The target was the small peptidoglycan-associated lipoprotein from Salipaludibacillus.

Target sequence: MSRMLLIIFMSSCFYLTSCGSQAIVSNYPFLDTDGEEDTAVTILFSDDHDYSTENNYYDALIDVQQKHPNKLSNVNIVSQTDTELVQFYEIEQFPTLLLVDDLEVMLRIEGEKDVTSIYSKLDSTVKKQQERSS

Starting binder: PEAELRALIKRYGGEPKLRPPAEKAERLLENVDAGDEVAIQIILLYYQRNVREYLREEREEASQ

Computed backbone of the complex, before any changes:
């Protein structure tokens, strides 16, 4: 069996997984951004056993929301036990914050971070979205 | 969400371990626009997570 045939087979398996995007929205309706063109979907992947590392994320999100009203969705908390969405976005650390537009990851922040670091990344990403929308 | 947050703070107002996060949540509520429901939802999530951690700690102590 040729190595070229084996490589093509493995690549085809990866392409089949992309069909799951329609199924993922069915199970997670908050990912559907119809009618909210200027609003990123905010997802915080959380470890149910250690909430203390999340506090800086909440502080940064509040600050960004106050500076950029109507640019963020409500925060959607996803548990580490939700293997379907964790696998879909390839989450390997908790907490992880995503900003998502039409299922596409616009920002990924992983692990315990300072409020200033989280705020800076969020602020920059929201500004880029505003420029695209205007 | 403000009403839900205030009800939750009142429900656990007798728990000393929850006093610091309740005070922070109340300060944050005073500093955000009353119509900013996204900001208020974030404050609610912050307090809810502290309550869940408190309840988990209480369950572990009761299992002695």
């Amino acid at each position: 069996m040729s190595r070229m045939l084996l490589i093509i087979f493995m690549s085809s398996c990866f392409y089949l997984t992309s069909c799951g995007s329609q199924a993922i929205v069915s199970n997670y309706p908050f990912l559907d951004t119809d009618g909210e063109e200027d609003t990123a979907v905010t997802i915080l992947f959380s470890d149910d056993h250690d909430y203390s590392t999340e506090n800086n994320y909440y502080d940064a999100l509040i600050d960004v929301q106050q500076k950029h009203p109507n640019k963020l969705s409500n925060v959607n908390i996803v548990s580490q036990t939700d293997t379907e969405l964790v696998q879909f976005y390839e989450i390997e650390q908790f907490p992880t914050l995503l900003l998502v537009d039409d299922l596409e990851v616009m920002l990924r922040i992983e692990g315990e971070k300072d409020v200033t670091s989280i705020y800076s990344k969020l602020d920059s990403t929201v500004k880029k979205q505003q420029e695209r929308s205007s | 969400p403000e009403a839900e947050l205030r009800a939750l703070i009142k429900r656990y107002g007798g728990e000393p371990k929850l006093r610091p996060p309740a005070e922070k949540a109340e300060r944050l509520l005073e500093n955000v626009d009353a119509g900013d429901e996204v900001a208020i939802q974030i404050i609610l999530l912050y307090y809810q997570r502290n309550v869940r951690e408190y309840l988990r700690e209480e369950r572990e102590e009761a299992s002695q």

All structures and binding outcomes here were predicted by a computer model, not measured.

## Mutant 1: L45R

L45R, in the binder's third helix, sharply decreased predicted affinity. Leu45 had rested against the target's Val75 and Ile77, and with arginine the model could not place the binder reliably. A long, charged side chain was probably a poor match for that nonpolar patch.

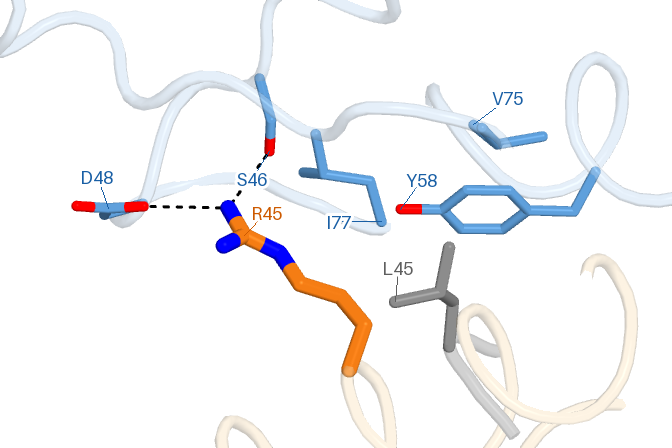
L45R, with the old side chain gray, the new one orange, and target residues including Tyr58, Val75 and Ile77 blue. Only one of the repeated predictions is pictured each time, with dashes for its possible hydrogen bonds; some don't hold up in repeat predictions, and the text doesn't count them.

## Mutant 2: R56L

With R56L, farther along the same helix, the binder was predicted to bind more tightly. Arg56 had no consistent partner, whereas leucine lay against the target's His49 and Tyr51, whose rings plausibly suited a nonpolar neighbor. The binder's Glu53 also gained a hydrogen bond to the Tyr51 backbone. This mutant became the current lead.

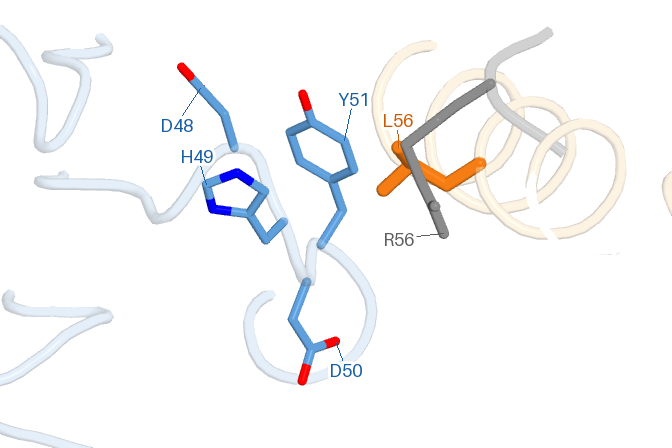
R56L beside target residues Asp48, His49, Asp50 and Tyr51.

## Mutant 3: D36P

D36P, in the loop before the third helix, scored far below the current lead. Asp36 had leaned on the target's Gln65 and hydrogen-bonded to it; the mutant had no dependable binding pose. Proline cannot make that side-chain bond, and its ring may also have distorted the loop.

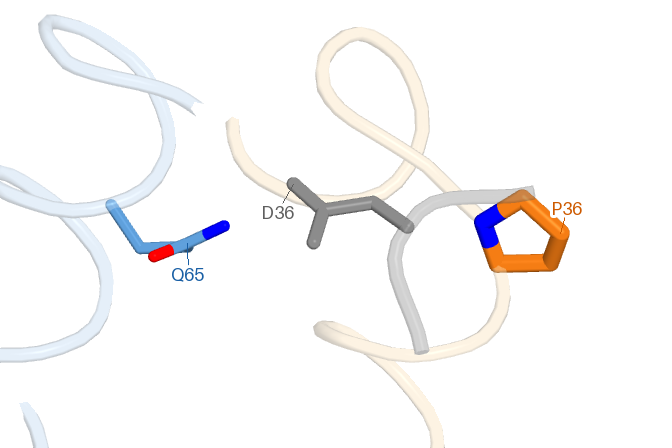
D36P laid onto the earlier design's pose, with target Gln65.

## Mutant 4: L45F

L45F made binding much less likely, by the model. In the current lead, Leu45 fitted among the target's Tyr58, Val75 and Ile77, but phenylalanine left the binder's placement uncertain. Nonpolar character was apparently not enough, and the ring may have been too bulky.

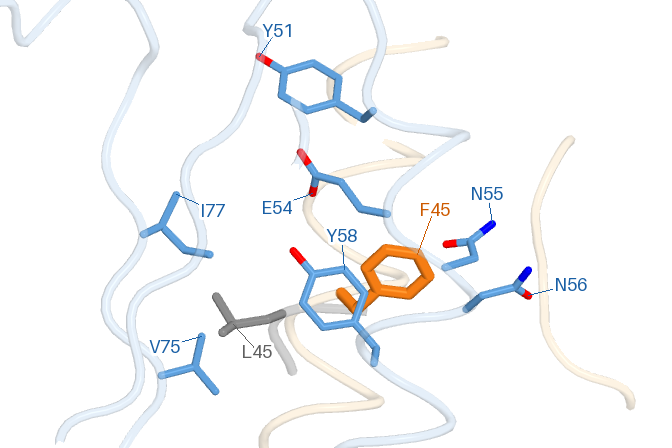
L45F laid onto the earlier design's pose, with target residues including Tyr58, Val75 and Ile77.

## Mutant 5: E53Y

Predicted affinity fell with E53Y, in the third helix. Glu53 had sat close to the like charge of target Asp50, but it also touched Tyr51 and Ser52 and hydrogen-bonded to the Tyr51 backbone. Tyrosine contacted the target's His49 and Tyr51 without that bond, and binder Asn50 lost its hydrogen bond to target Asn55. These losses seemed to outweigh any relief from repulsion.

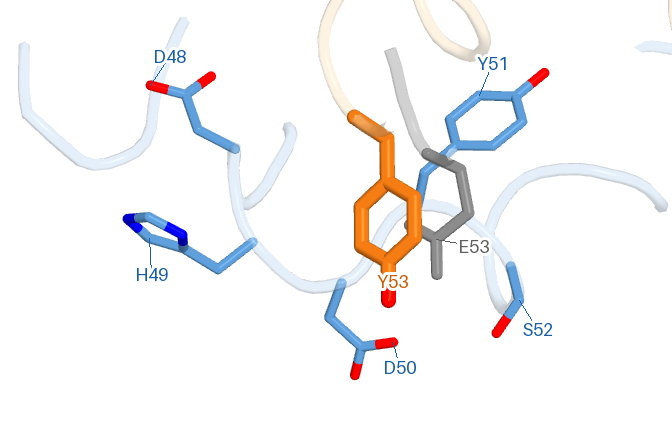
E53Y with the target stretch from Asp48 to Ser52.

## Mutant 6: K24H

The K24H mutant, altered in the second helix, was predicted to bind more weakly. Lys24 had formed a salt bridge with target Asp59, which the shorter, mostly neutral histidine only grazed. Binder Tyr46 picked up a hydrogen bond to Asp59, but this apparently did not compensate.

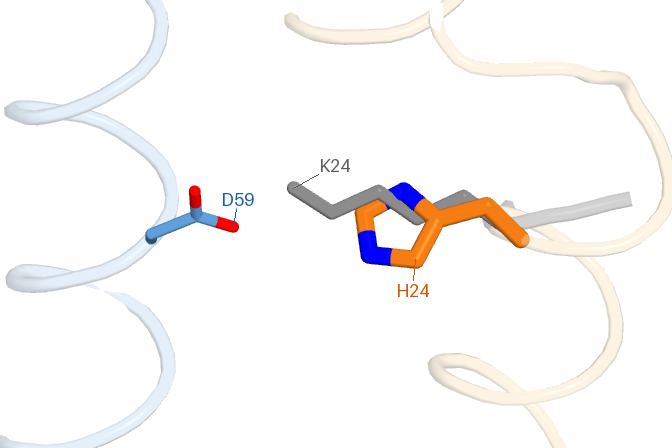
K24H and target Asp59.

## Mutant 7: L56N

L56N scored below the current lead. Asparagine exchanged leucine's contacts with target His49 and Tyr51 for a hydrogen bond to the backbone of target Asp48. Taken with the original arginine, this suggested that covering the rings mattered more here than offering a polar group.

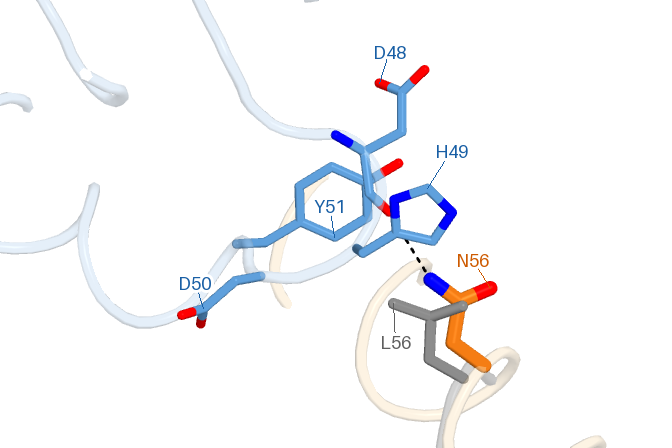
L56N near target Asp48, His49, Asp50 and Tyr51.

## Mutant 8: R49H

R49H, midway along the third helix, decreased predicted affinity. Arg49 had made a salt bridge to target Glu54 and a hydrogen bond to Ser46 while lying against Tyr51 and Tyr58. Histidine still touched both tyrosines and bonded to the Tyr51 backbone, but lost both original polar links, probably for want of reach and charge. Binder Glu53 also lost its hold on Tyr51.

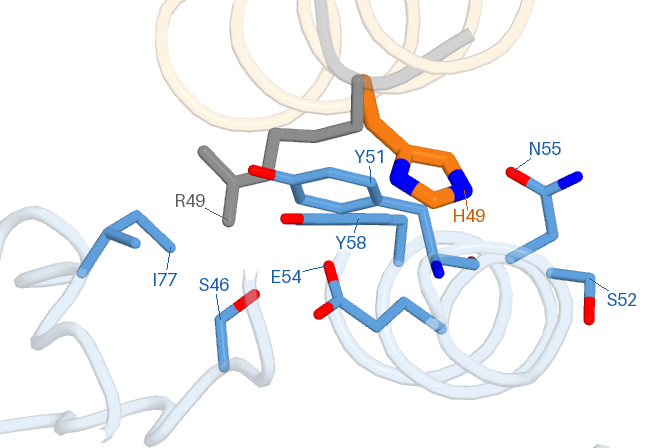
R49H among target residues including Ser46, Tyr51, Glu54 and Tyr58.

## Mutant 9: Q41M

The model judged Q41M, early in the third helix, less likely to bind. Gln41 had contacted target Asn74 and Val75 and hydrogen-bonded to the Val75 backbone. Methionine merely brushed Asn74, suggesting that the amide had held this side chain in place.

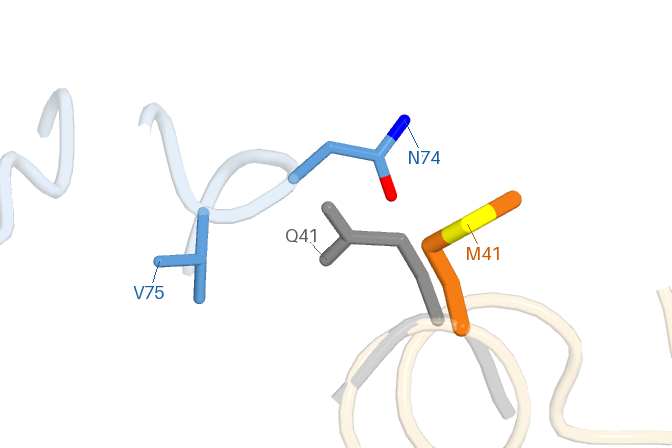
Q41M with target Asn74 and Val75.

## Mutant 10: L28V

Weaker binding was predicted for L28V, in the second helix. Both side chains touched target Ile62, but the binder's Asn31 and Val32 lost their contacts with target Gln66, including a backbone hydrogen bond. The shorter, beta-branched valine may have shifted the end of the helix.

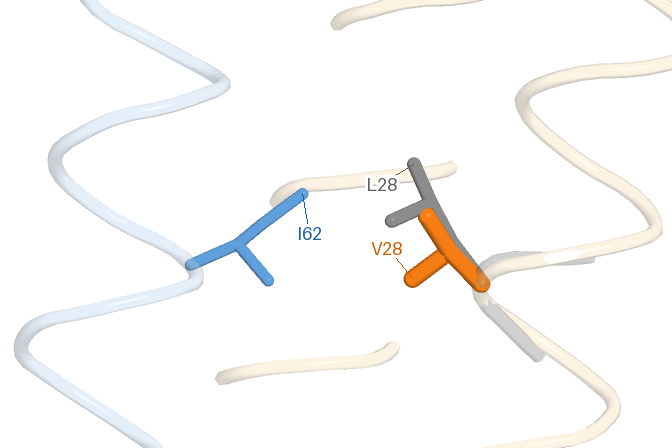
L28V and target Ile62.

## Mutant 11: E37K

E37K, at the start of the third helix, left predicted affinity essentially unchanged and was not kept. Both side chains only skimmed target Asn74, which likely explained the tolerance for reversed charge. Binder Ile42 lost its contact with target Val75 at no evident cost.

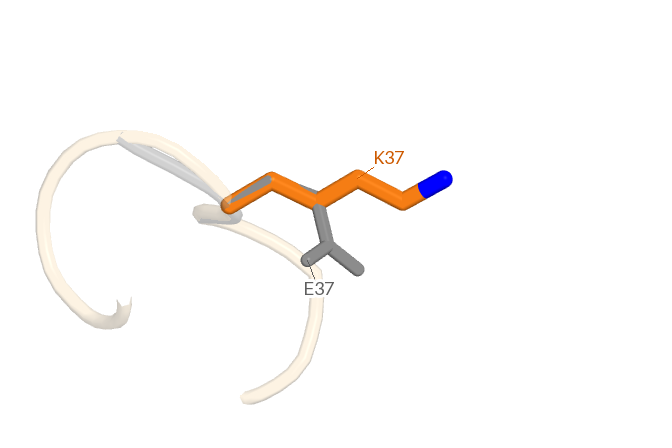
E37K, with no target residue near enough to draw.

## Mutant 12: L45Y

Predicted affinity dropped steeply with L45Y. Tyrosine retained leucine's contacts with target Tyr58, Val75 and Ile77 and added a hydrogen bond to the Val75 backbone, so its own contacts did not explain the drop. However, the binder's Val38, Gln41 and Asn50 lost interactions, hinting that a ring here disturbed the fit along the helix.

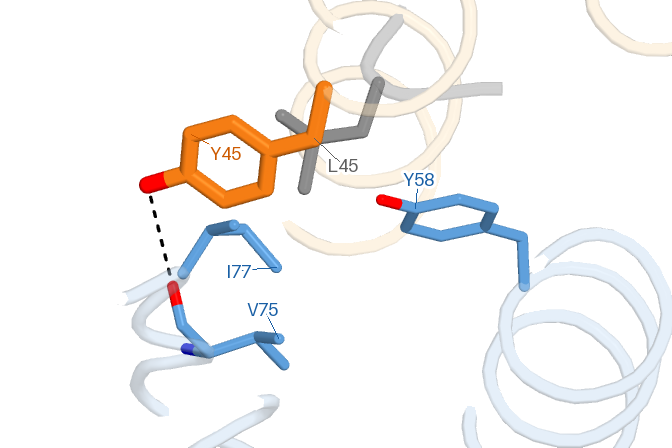
L45Y with target Tyr58, Val75 and Ile77.

## Mutant 13: N50V

N50V, in the third helix, was predicted to weaken binding. Asn50 had hydrogen-bonded to target Asn55, while valine found no lasting partner, and binder Tyr46 also lost touch with Asn55. The small polar link may have steadied its neighbors.

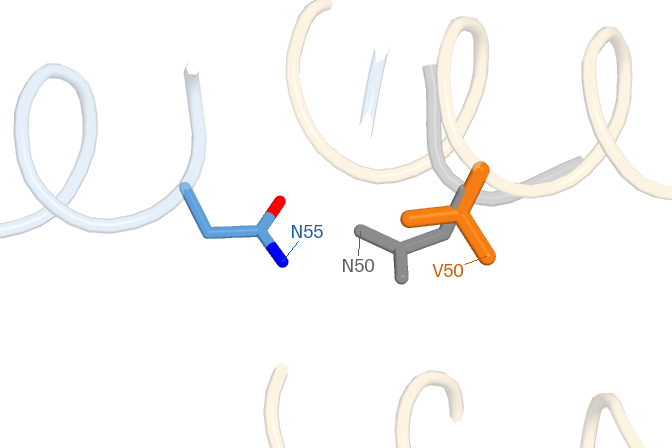
N50V and target Asn55.

## Mutant 14: E53I

E53I scored far below the current lead. Isoleucine still touched target Tyr51 but gave up the bond to its backbone and the contact with Ser52, while binder Leu56 lost target His49. As with tyrosine, the missing hydrogen bond probably hurt, although the contacts did not clearly explain the larger penalty.

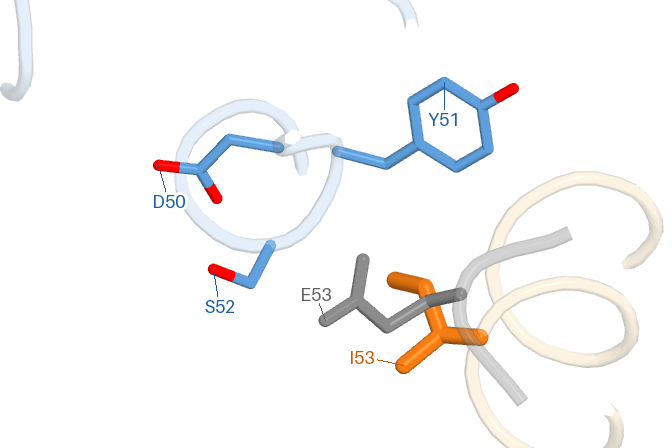
E53I beside target Asp50, Tyr51 and Ser52.

## Mutant 15: V38T

V38T, near the start of the third helix, made binding less likely in the model. Val38 had nestled against target Gln65, Ser73 and Asn74. Threonine kept Gln65 and hydrogen-bonded to Asn74 but lost Ser73. Since the two side chains are similar in size, nonpolar contact appeared to be worth more than the new bond.

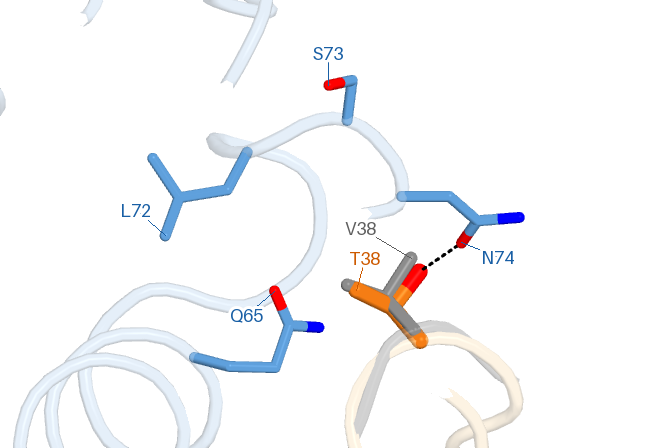
V38T with target Gln65, Leu72, Ser73 and Asn74.

## Mutant 16: E53Q

Predicted affinity increased with E53Q, which became the current lead. Glutamine preserved the contacts with target Tyr51 and Ser52 and the hydrogen bond to the Tyr51 backbone, without placing a negative charge beside Asp50. Unlike tyrosine and isoleucine, it presumably relieved the repulsion while keeping the fit.

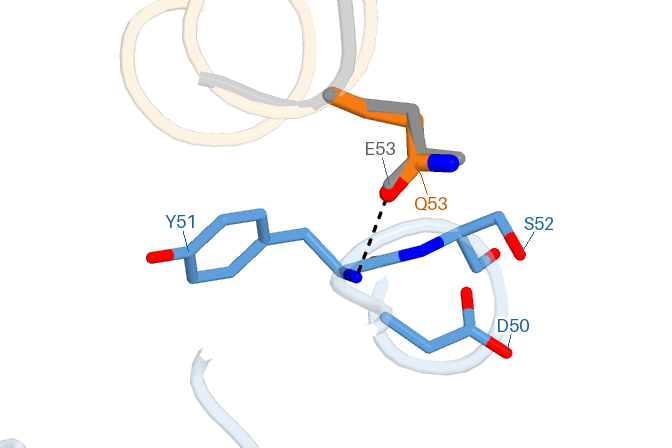
E53Q beside target Asp50, Tyr51 and Ser52.

## What the target wanted

The best design carried R56L and E53Q and was predicted to bind far more tightly than the starting binder.

Final binder: PEAELRALIKRYGGEPKLRPPAEKAERLLENVDAGDEVAIQIILLYYQRNVRQYLLEEREEASQ

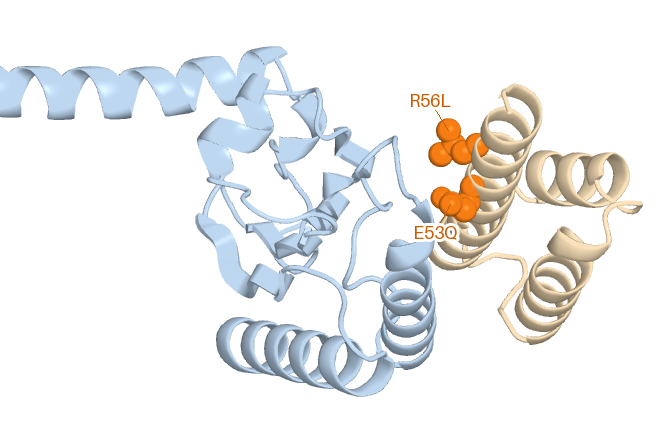
The final complex, with the target pale blue, the binder pale orange, and the R56L and E53Q side chains as orange spheres.

The binder's third helix carried most of the modelled interface. Its Ile42, Ile43, Leu45 and Tyr46 together covered the target's Tyr58, Leu61, Ile62, Val75 and Ile77. Of these binder positions only 45 was varied, and the predictions strongly favored leucine over arginine or either aromatic replacement. Around that core they preferred aliphatic side chains: leucine at 28, valine at 38, and leucine at 56 against target His49 and Tyr51.

They also favored well-matched polar groups. The binder's long, positive Lys24 and Arg49 paired with target Asp59 and Glu54, respectively, and its Asp36 bonded to target Gln65. Amides served best at binder positions 41, 50 and 53, reaching the target's Val75 backbone, Asn55 and Tyr51 backbone.

By these predictions, the things to avoid were bulk or charge at 45, proline at 36, histidine in place of the salt-bridging residues, a shorter side chain at 28, polar residues at 38 or 56, and nonpolar replacements for the amides. Beside target Asp50, removing the binder's negative charge was favored only when the hydrogen bond to the Tyr51 backbone survived.